Engineer: The target is a gammaproteobacterial bifunctional adenosylcobalamin biosynthesis protein: MKKNLVIGGVRSGKSRYAEKTAQEYATQLGLPVVYIATAEAFDDEMKSRIERHKHTRPKQWQTIESGPKLVDSLNAIEETCIILIDCLTVWLNNCLYYQQIDWQEEKQRFLDWLARTKHAVIMVSNEVGFSITPDNALARQFADEQGWLNQDVARIASTVTFTIAGIPHELKHD

The starting design, our first baseline, is a 65-residue minibinder: NIREEVEEKLEAVEEIIEEYGEDDPDIQSAAEEVKEALRDGASDEAIERALRKLFNLFAMFLSED

Structure prediction before any mutation:
Amino acid sequence: MKKNLVIGGVRSGKSRYAEKTAQEYATQLGLPVVYIATAEAFDDEMKSRIERHKHTRPKQWQTIESGPKLVDSLNAIEETCIILIDCLTVWLNNCLYYQQIDWQEEKQRFLDWLARTKHAVIMVSNEVGFSITPDNALARQFADEQGWLNQDVARIASTVTFTIAGIPHELKHD
Amino acid sequence: NIREEVEEKLEAVEEIIEEYGEDDPDIQSAAEEVKEALRDGASDEAIERALRKLFNLFAMFLSED
Repeated sequence: MKKNLVIGGVRSGKSRYAEKTAQEYATQLGLPVVYIATAEAFDDEMKSRIERHKHTRPKQWQTIESGPKLVDSLNAIEETCIILIDCLTVWLNNCLYYQQIDWQEEKQRFLDWLARTKHAVIMVSNEVGFSITPDNALARQFADEQGWLNQDVARIASTVTFTIAGIPHELKHD
Repeated sequence: NIREEVEEKLEAVEEIIEEYGEDDPDIQSAAEEVKEALRDGASDEAIERALRKLFNLFAMFLSED
């Protein structure tokens, strides 16, 4: 089934476009949507941001809060569905800073899952390379890993869409 | 050593947020918590926890529609 990568900057409309795409897939295929929230609510500030996102989604969508354990959460999904992952950028950040796991191993596990999965998958990711000036090693590492993740996912994805100013533009399609 | 790393990370986040021209009160509050922890001589664990909170909020800011 289709694997769609949606890339955009801050306030580009990437999540809204991905949600619209997931709803269109659900209608066309007659399948439920499972929303994967990669952020974890560890305090009231995070809860507020997560709840703001949540109220804009259809109530019938199941939400799974994966945090850094994205692949473990994905593997627990048994019935064929439409998976919306929002977002890979927060997942990368969690793996690099929050939980100190082996990022390269987790990335490879995700890419292997993505290549073999029978679910329809929509993935939201950020473009950070336009705006980040990497004058320190940590900012450079984050920017590099985000860019490499986007490239690796894009090689597997059937469709890649860039959103800018709320306008989607397809960079890749089958 | 950890204090130098924390200051570098804090500056990186502040520079990126300033480039977007946005005042995010949650990120500003988290950045101030890191600065207070450094000033007050908090434990390395407390400083690291404050910094991780800041980076999580920053990643969510990058994800905003």

What does the site look like?

Analyst: Every structure and binding outcome here is a computed prediction, not a measurement. The binder's third helix lies against target F42, M46, V90 and Y97, with the charged target D43, E45 and R49 nearby. Its acidic tail follows target R11 to R16, and its first helix meets target S131 to L138. Residues we don't label as the target's belong to the binder.

Engineer: In helix 3, R52 rests on target Y98, and L57 on target M46 and R49. Does R52H with L57V sacrifice binding strength?

Analyst: No, predicted strength is preserved, and the baseline stays. H52 adds target F42 and Y97, while the shorter V57 loses target R49, so the changes may cancel.

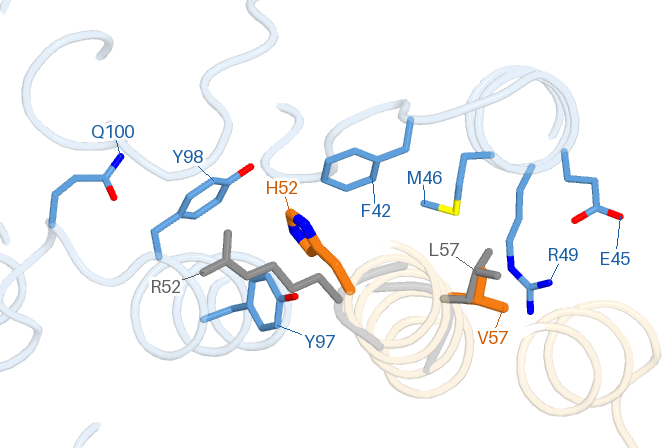
R52H and L57V near target F42, M46 and Y98, with old side chains gray, new ones orange and target residues blue. Throughout, dashed lines are the polar contacts of just the one model drawn; the text counts only contacts that most of the models share.

Engineer: A59 sits against target V90 and N93, and S63 grazes target K14, T89 and their neighbors. What is expected of A59H and S63M, together with R52M?

Analyst: Binding is likely impaired relative to the baseline. This variant cannot be placed reliably, so no contacts explain it. Larger side chains at 59 and 63 may crowd the site, but no substitution is isolated.

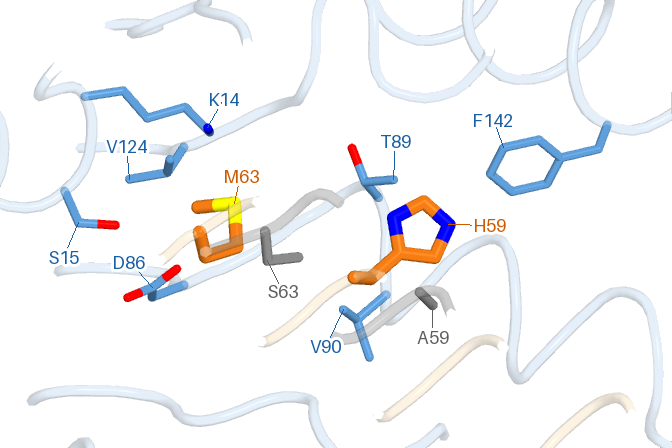
S63M and A59H near target K14, T89 and V90.

Engineer: Loop residue E22 pairs with target R11, D26 in helix 2 with target R49, and F55 in helix 3 leans on target Y97. Would E22M, D26E and F55L compromise the hold?

Analyst: Unlikely; the modelled hold stays the same. E26 and L55 keep the old contacts. M22 leaves the target and D24 loses its salt bridge, suggesting those loop charges are dispensable.

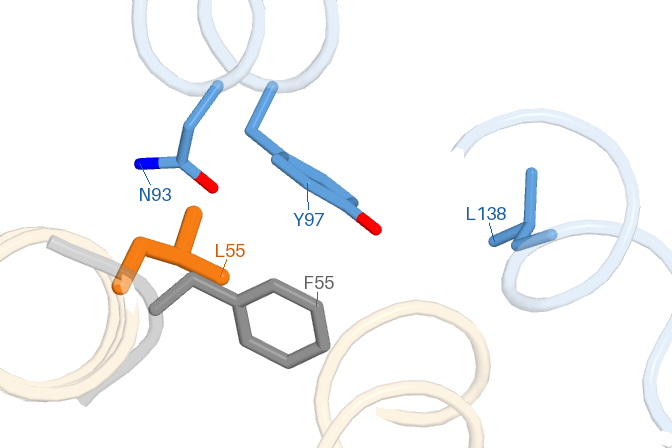
F55L beside target N93, Y97 and L138.

Engineer: E48 in helix 3 has no stable partner. Does E48R cost binding strength?

Analyst: No, computed strength is preserved. R48 only brushes target Q99, probably too peripheral for the charge reversal to matter.

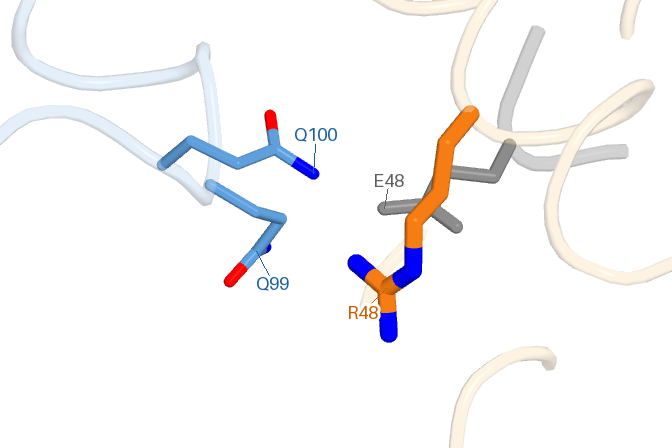
E48R near target Q99 and Q100.

Engineer: In the tail, E64 forms salt bridges with target R11 and R49. What is the expected outcome of E64M?

Analyst: Likely comparable to the baseline. The bridges go, but backbone hydrogen bonds to target R11 and K14 remain, so the main chain may matter more here.

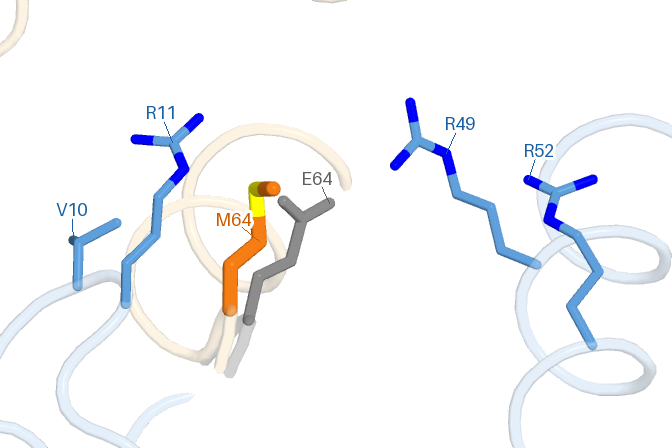
E64M near target R11 and R49.

Engineer: D26 also lies near the like-charged target E45. Would D26Q, with F55M at target Y97 and E64D in the tail, loosen the hold?

Analyst: Unlikely; the predicted hold is about the same. Q26 hydrogen-bonds to target E45 and R49, M55 keeps target Y97, and D64 bridges only to target R11. Reduced repulsion may offset the lost charge pairs.

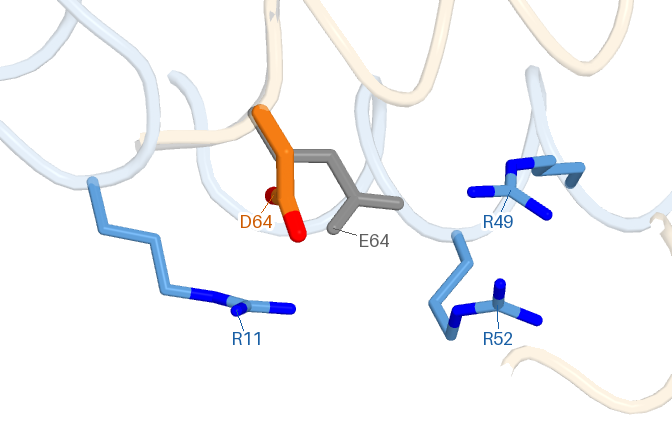
E64D near target R11 and R49.

Engineer: Back to R52, on target Y98. Does R52K sacrifice strength?

Analyst: No, modelled strength is preserved. Lysine keeps the charge and also reaches target F42 and Y97. As with histidine, the wider contact brings no evident benefit.

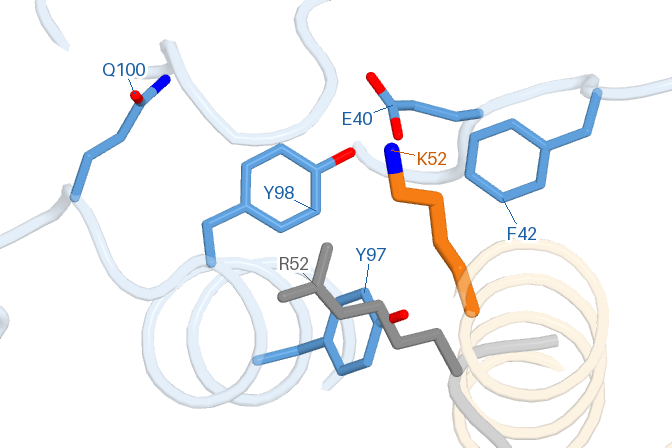
R52K among target F42, Y97 and Y98.

Engineer: What should we expect from F55L, S63N and E64S, which alter the contact with target Y97, the lightly engaged serine and the tail's salt bridges?

Analyst: Likely comparable binding. L55 keeps its partners, and N63 hydrogen-bonds to target D86 and touches target C87. S64 retains its backbone bonds, again suggesting that charge is optional there.

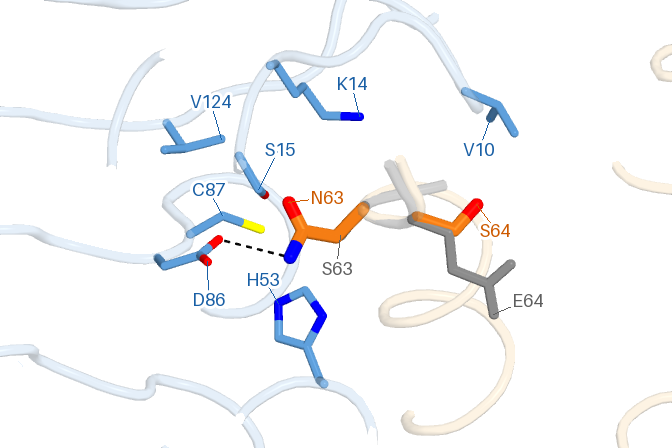
E64S and S63N near target K14, D86 and C87.

Engineer: L62, late in helix 3, touches target F142, and its backbone bonds to target K14. Would L62W with F55L compromise the hold?

Analyst: Unlikely; the computed hold hardly moves. L55 stays on target Y97, while W62 shifts to target V10 and S131, with a backbone bond to target N126. It looks like an even trade.

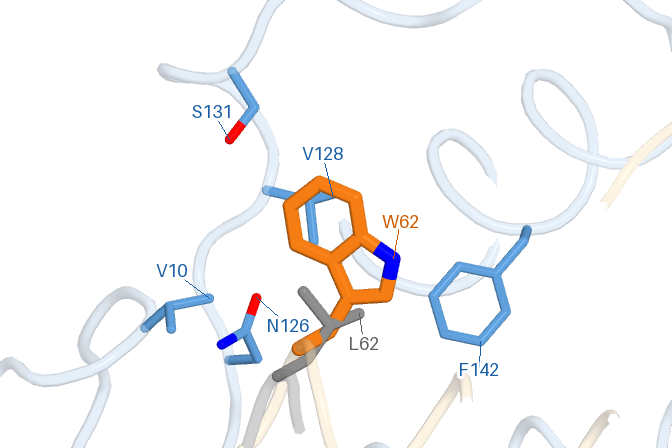
L62W among target V10, N126, S131 and F142.

Engineer: E19 in helix 1 meets target S131, and F61 in helix 3 meets target V10. Do E19L and F61Y give up strength?

Analyst: No, predicted strength is preserved. L19 finds the nonpolar target I132 and P134, with no net gain. Y61 stays on target V10, its hydroxyl apparently adding little.

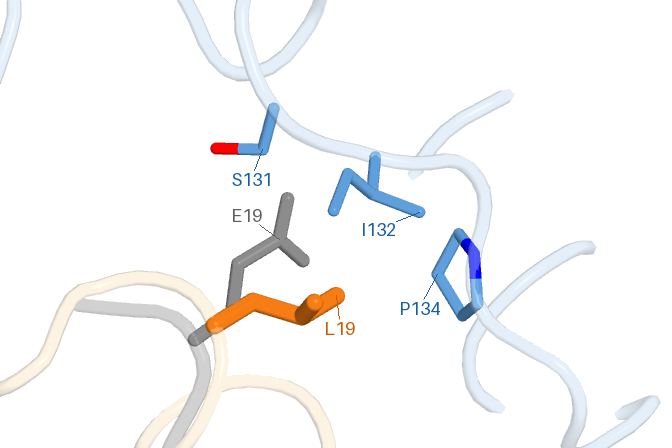
E19L near target S131, I132 and P134, with the old binder laid onto the new pose.

Engineer: E15 in helix 1 lies close to another acid, target D135. What is expected of E15H?

Analyst: Likely comparable to the baseline. Histidine removes the like-charge pairing but only skims target T133 and D135, so that repulsion is probably mild.

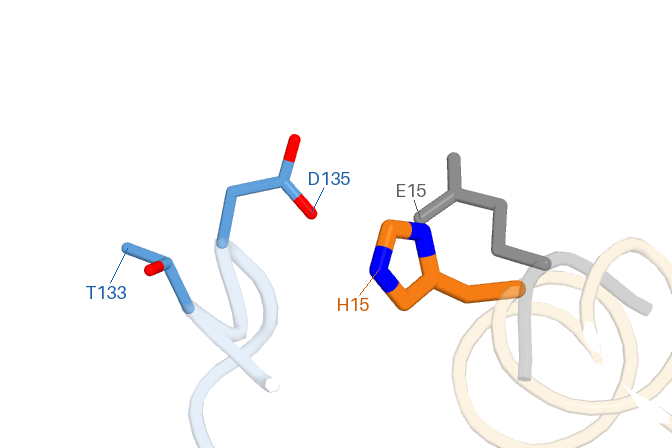
E15H beside target T133 and D135.

Engineer: Would E22P and F55L, at the contacts with target R11 and Y97, weaken the hold?

Analyst: Unlikely; the predicted hold stays level, and the starting design remains the baseline. L55 keeps target Y97, and P22 gives up a salt bridge that again seems expendable.

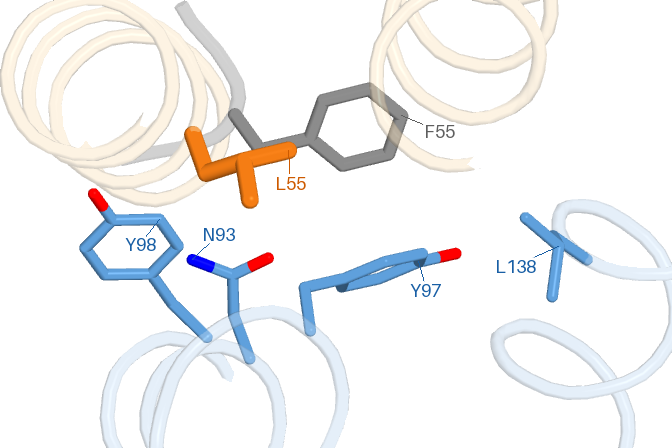
F55L near target N93, Y97 and Y98.

Engineer: N56 in helix 3 lies against target F42 and M46, and F61 against target V10. Does N56Q with F61W sacrifice strength?

Analyst: No, predicted strength improves greatly, and this variant becomes the baseline. Q56 fits against target A39, E40, F42 and V90, hydrogen-bonding to target N94 and the backbone of target E40. W61 stays on target V10. Glutamine's extra methylene may let its amide span both polar partners, though neither substitution can be credited alone.

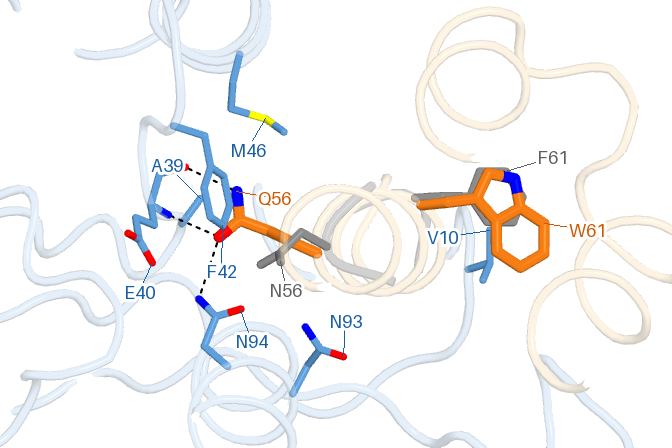
N56Q and F61W with target V10, E40, F42 and N94.

Engineer: A12 in helix 1 touches target L138, and loop residue D24 pairs with target R49. K53 in helix 3 lies along target F42 and M46 and bridges to target D43 and E45. What is expected of A12G, D24Y and K53I?

Analyst: Binding is likely impaired, so the baseline stays. G12 only grazes target N136, Y24 has no lasting partner, and I53 keeps only target F42. Lost charge pairs, lost packing and glycine's poor helix propensity could all contribute.

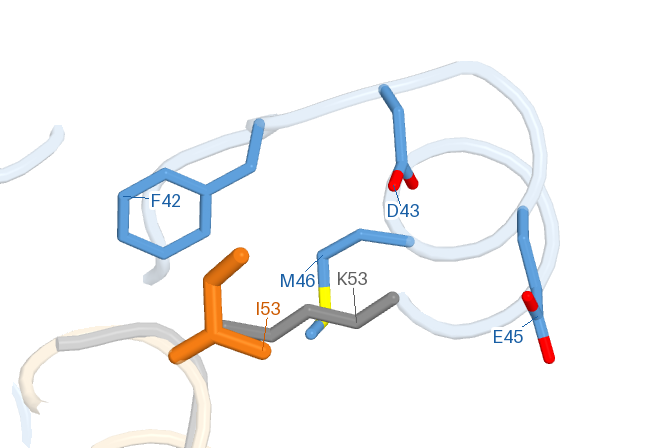
K53I near target F42, D43, E45 and M46.

Engineer: I16 in helix 1 touches target A139. Would I16L compromise the hold, combined with A12E at target L138 and D24E at target R49?

Analyst: Unlikely; the hold is predicted to tighten, and all three are carried forward. E12 lies against target N136 and L138 and hydrogen-bonds to the backbone of target A137 and L138. L16 keeps target A139, while E24 merely brushes target R11. A carboxylate suits the exposed amides where a target helix begins, so E12 is a plausible cause, though it isn't isolated.

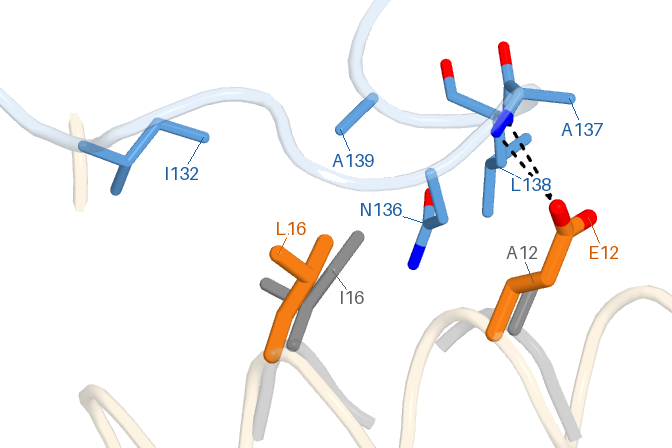
A12E and I16L near target N136, A137, L138 and A139.

Engineer: K53 now lies on target F42 and M46 and pairs with target D43. Does K53Q sacrifice strength?

Analyst: Yes, predicted strength falls sharply, so lysine stays. Q53 keeps only target F42, and E12 and W61 also lose contacts. Lysine probably supplies both a charge for the acid and a long aliphatic stem for the nonpolar patch.

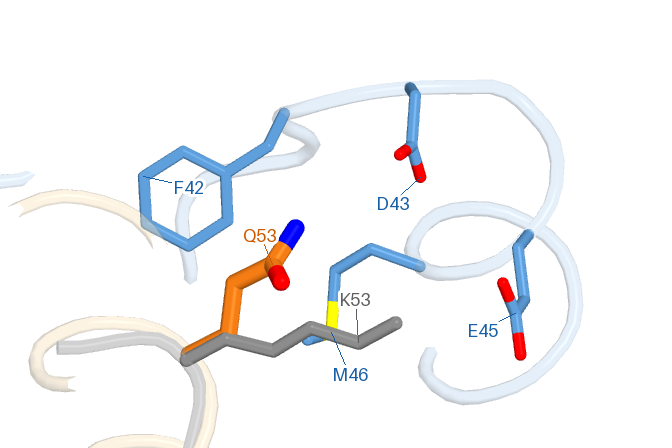
K53Q near target F42, D43 and M46.

Engineer: In this baseline, F55 touches target Y97 and L138. What is expected of F55L alone?

Analyst: Binding is likely improved, and this becomes the baseline. L55 keeps target Y97 and releases target L138, while K9 gains contact with target Y97. The smaller side chain may let helix 1 settle. Earlier variants containing F55L come out level, so the benefit may depend on the surrounding substitutions.

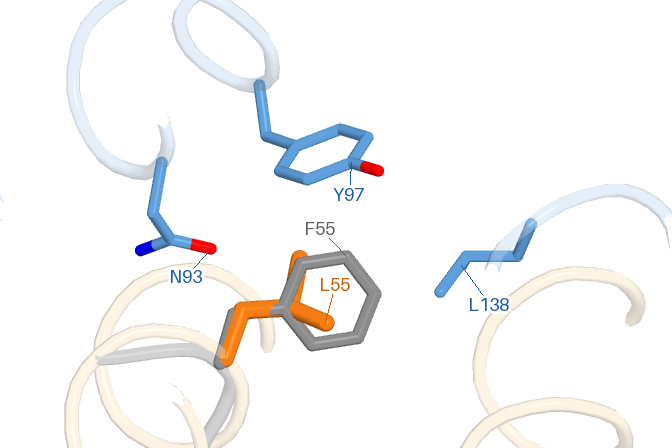
F55L with target N93, Y97 and L138.

Engineer: L16 touches target A139, K53 pairs with target D43, and L62 meets target F142 with backbone bonds to target K14 and N126. Would L16M, K53A and L62M compromise the hold?

Analyst: Yes, the predicted hold is far weaker, and none is kept. Both methionines add nonpolar contacts, but M62 loses those backbone bonds, A53 loses target D43 and M46, and Q56 slips off target F42 and V90. Given K53Q, removing lysine is the likeliest cause, though the others may contribute.

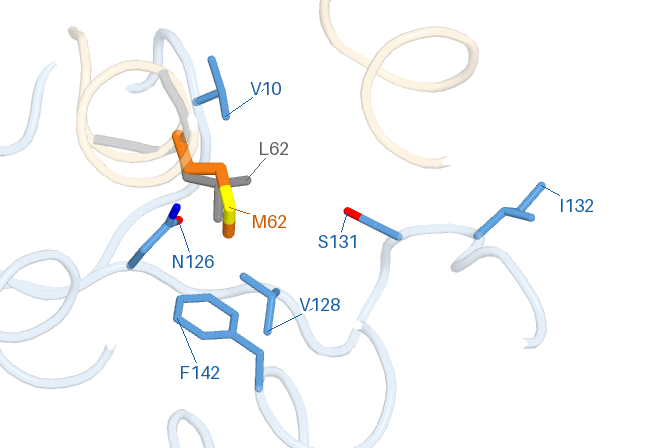
L62M near target N126, V128 and F142.

Engineer: Which design is best overall?

Analyst: The one carrying A12E, I16L, D24E, F55L, N56Q and F61W, predicted to bind far better than the start, with a confidently modelled interface: NIREEVEEKLEEVEELIEEYGEDEPDIQSAAEEVKEALRDGASDEAIERALRKLLQLFAMWLSED

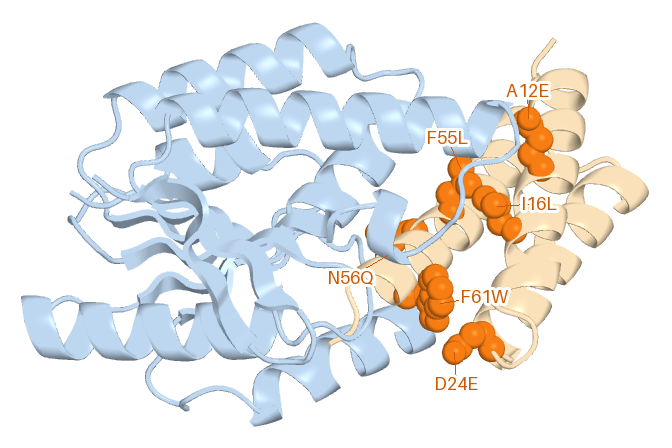
The whole final complex, with the target pale blue, the binder pale orange and side chains that differ from the start as orange spheres.

Engineer: What does this target want from a binder?

Analyst: The predictions favor an interface centered on helix 3. The clearest preference is lysine at 53, lying across target F42 and M46 to reach target D43. They also favor leucine at 55 against target Y97, at least in the later baseline. With less certainty about individual credit, they favor glutamine at 56 between target E40 and N94, a large aromatic at 61 on target V10, and glutamate at 12 capping the target helix at A137.

The tail appears to rely on backbone hydrogen bonds, and positions 15, 22, 48 and 64 tolerate the changes tried. The predictions argue against replacing K53 and, more tentatively, against adding bulk at 59 and 63 together.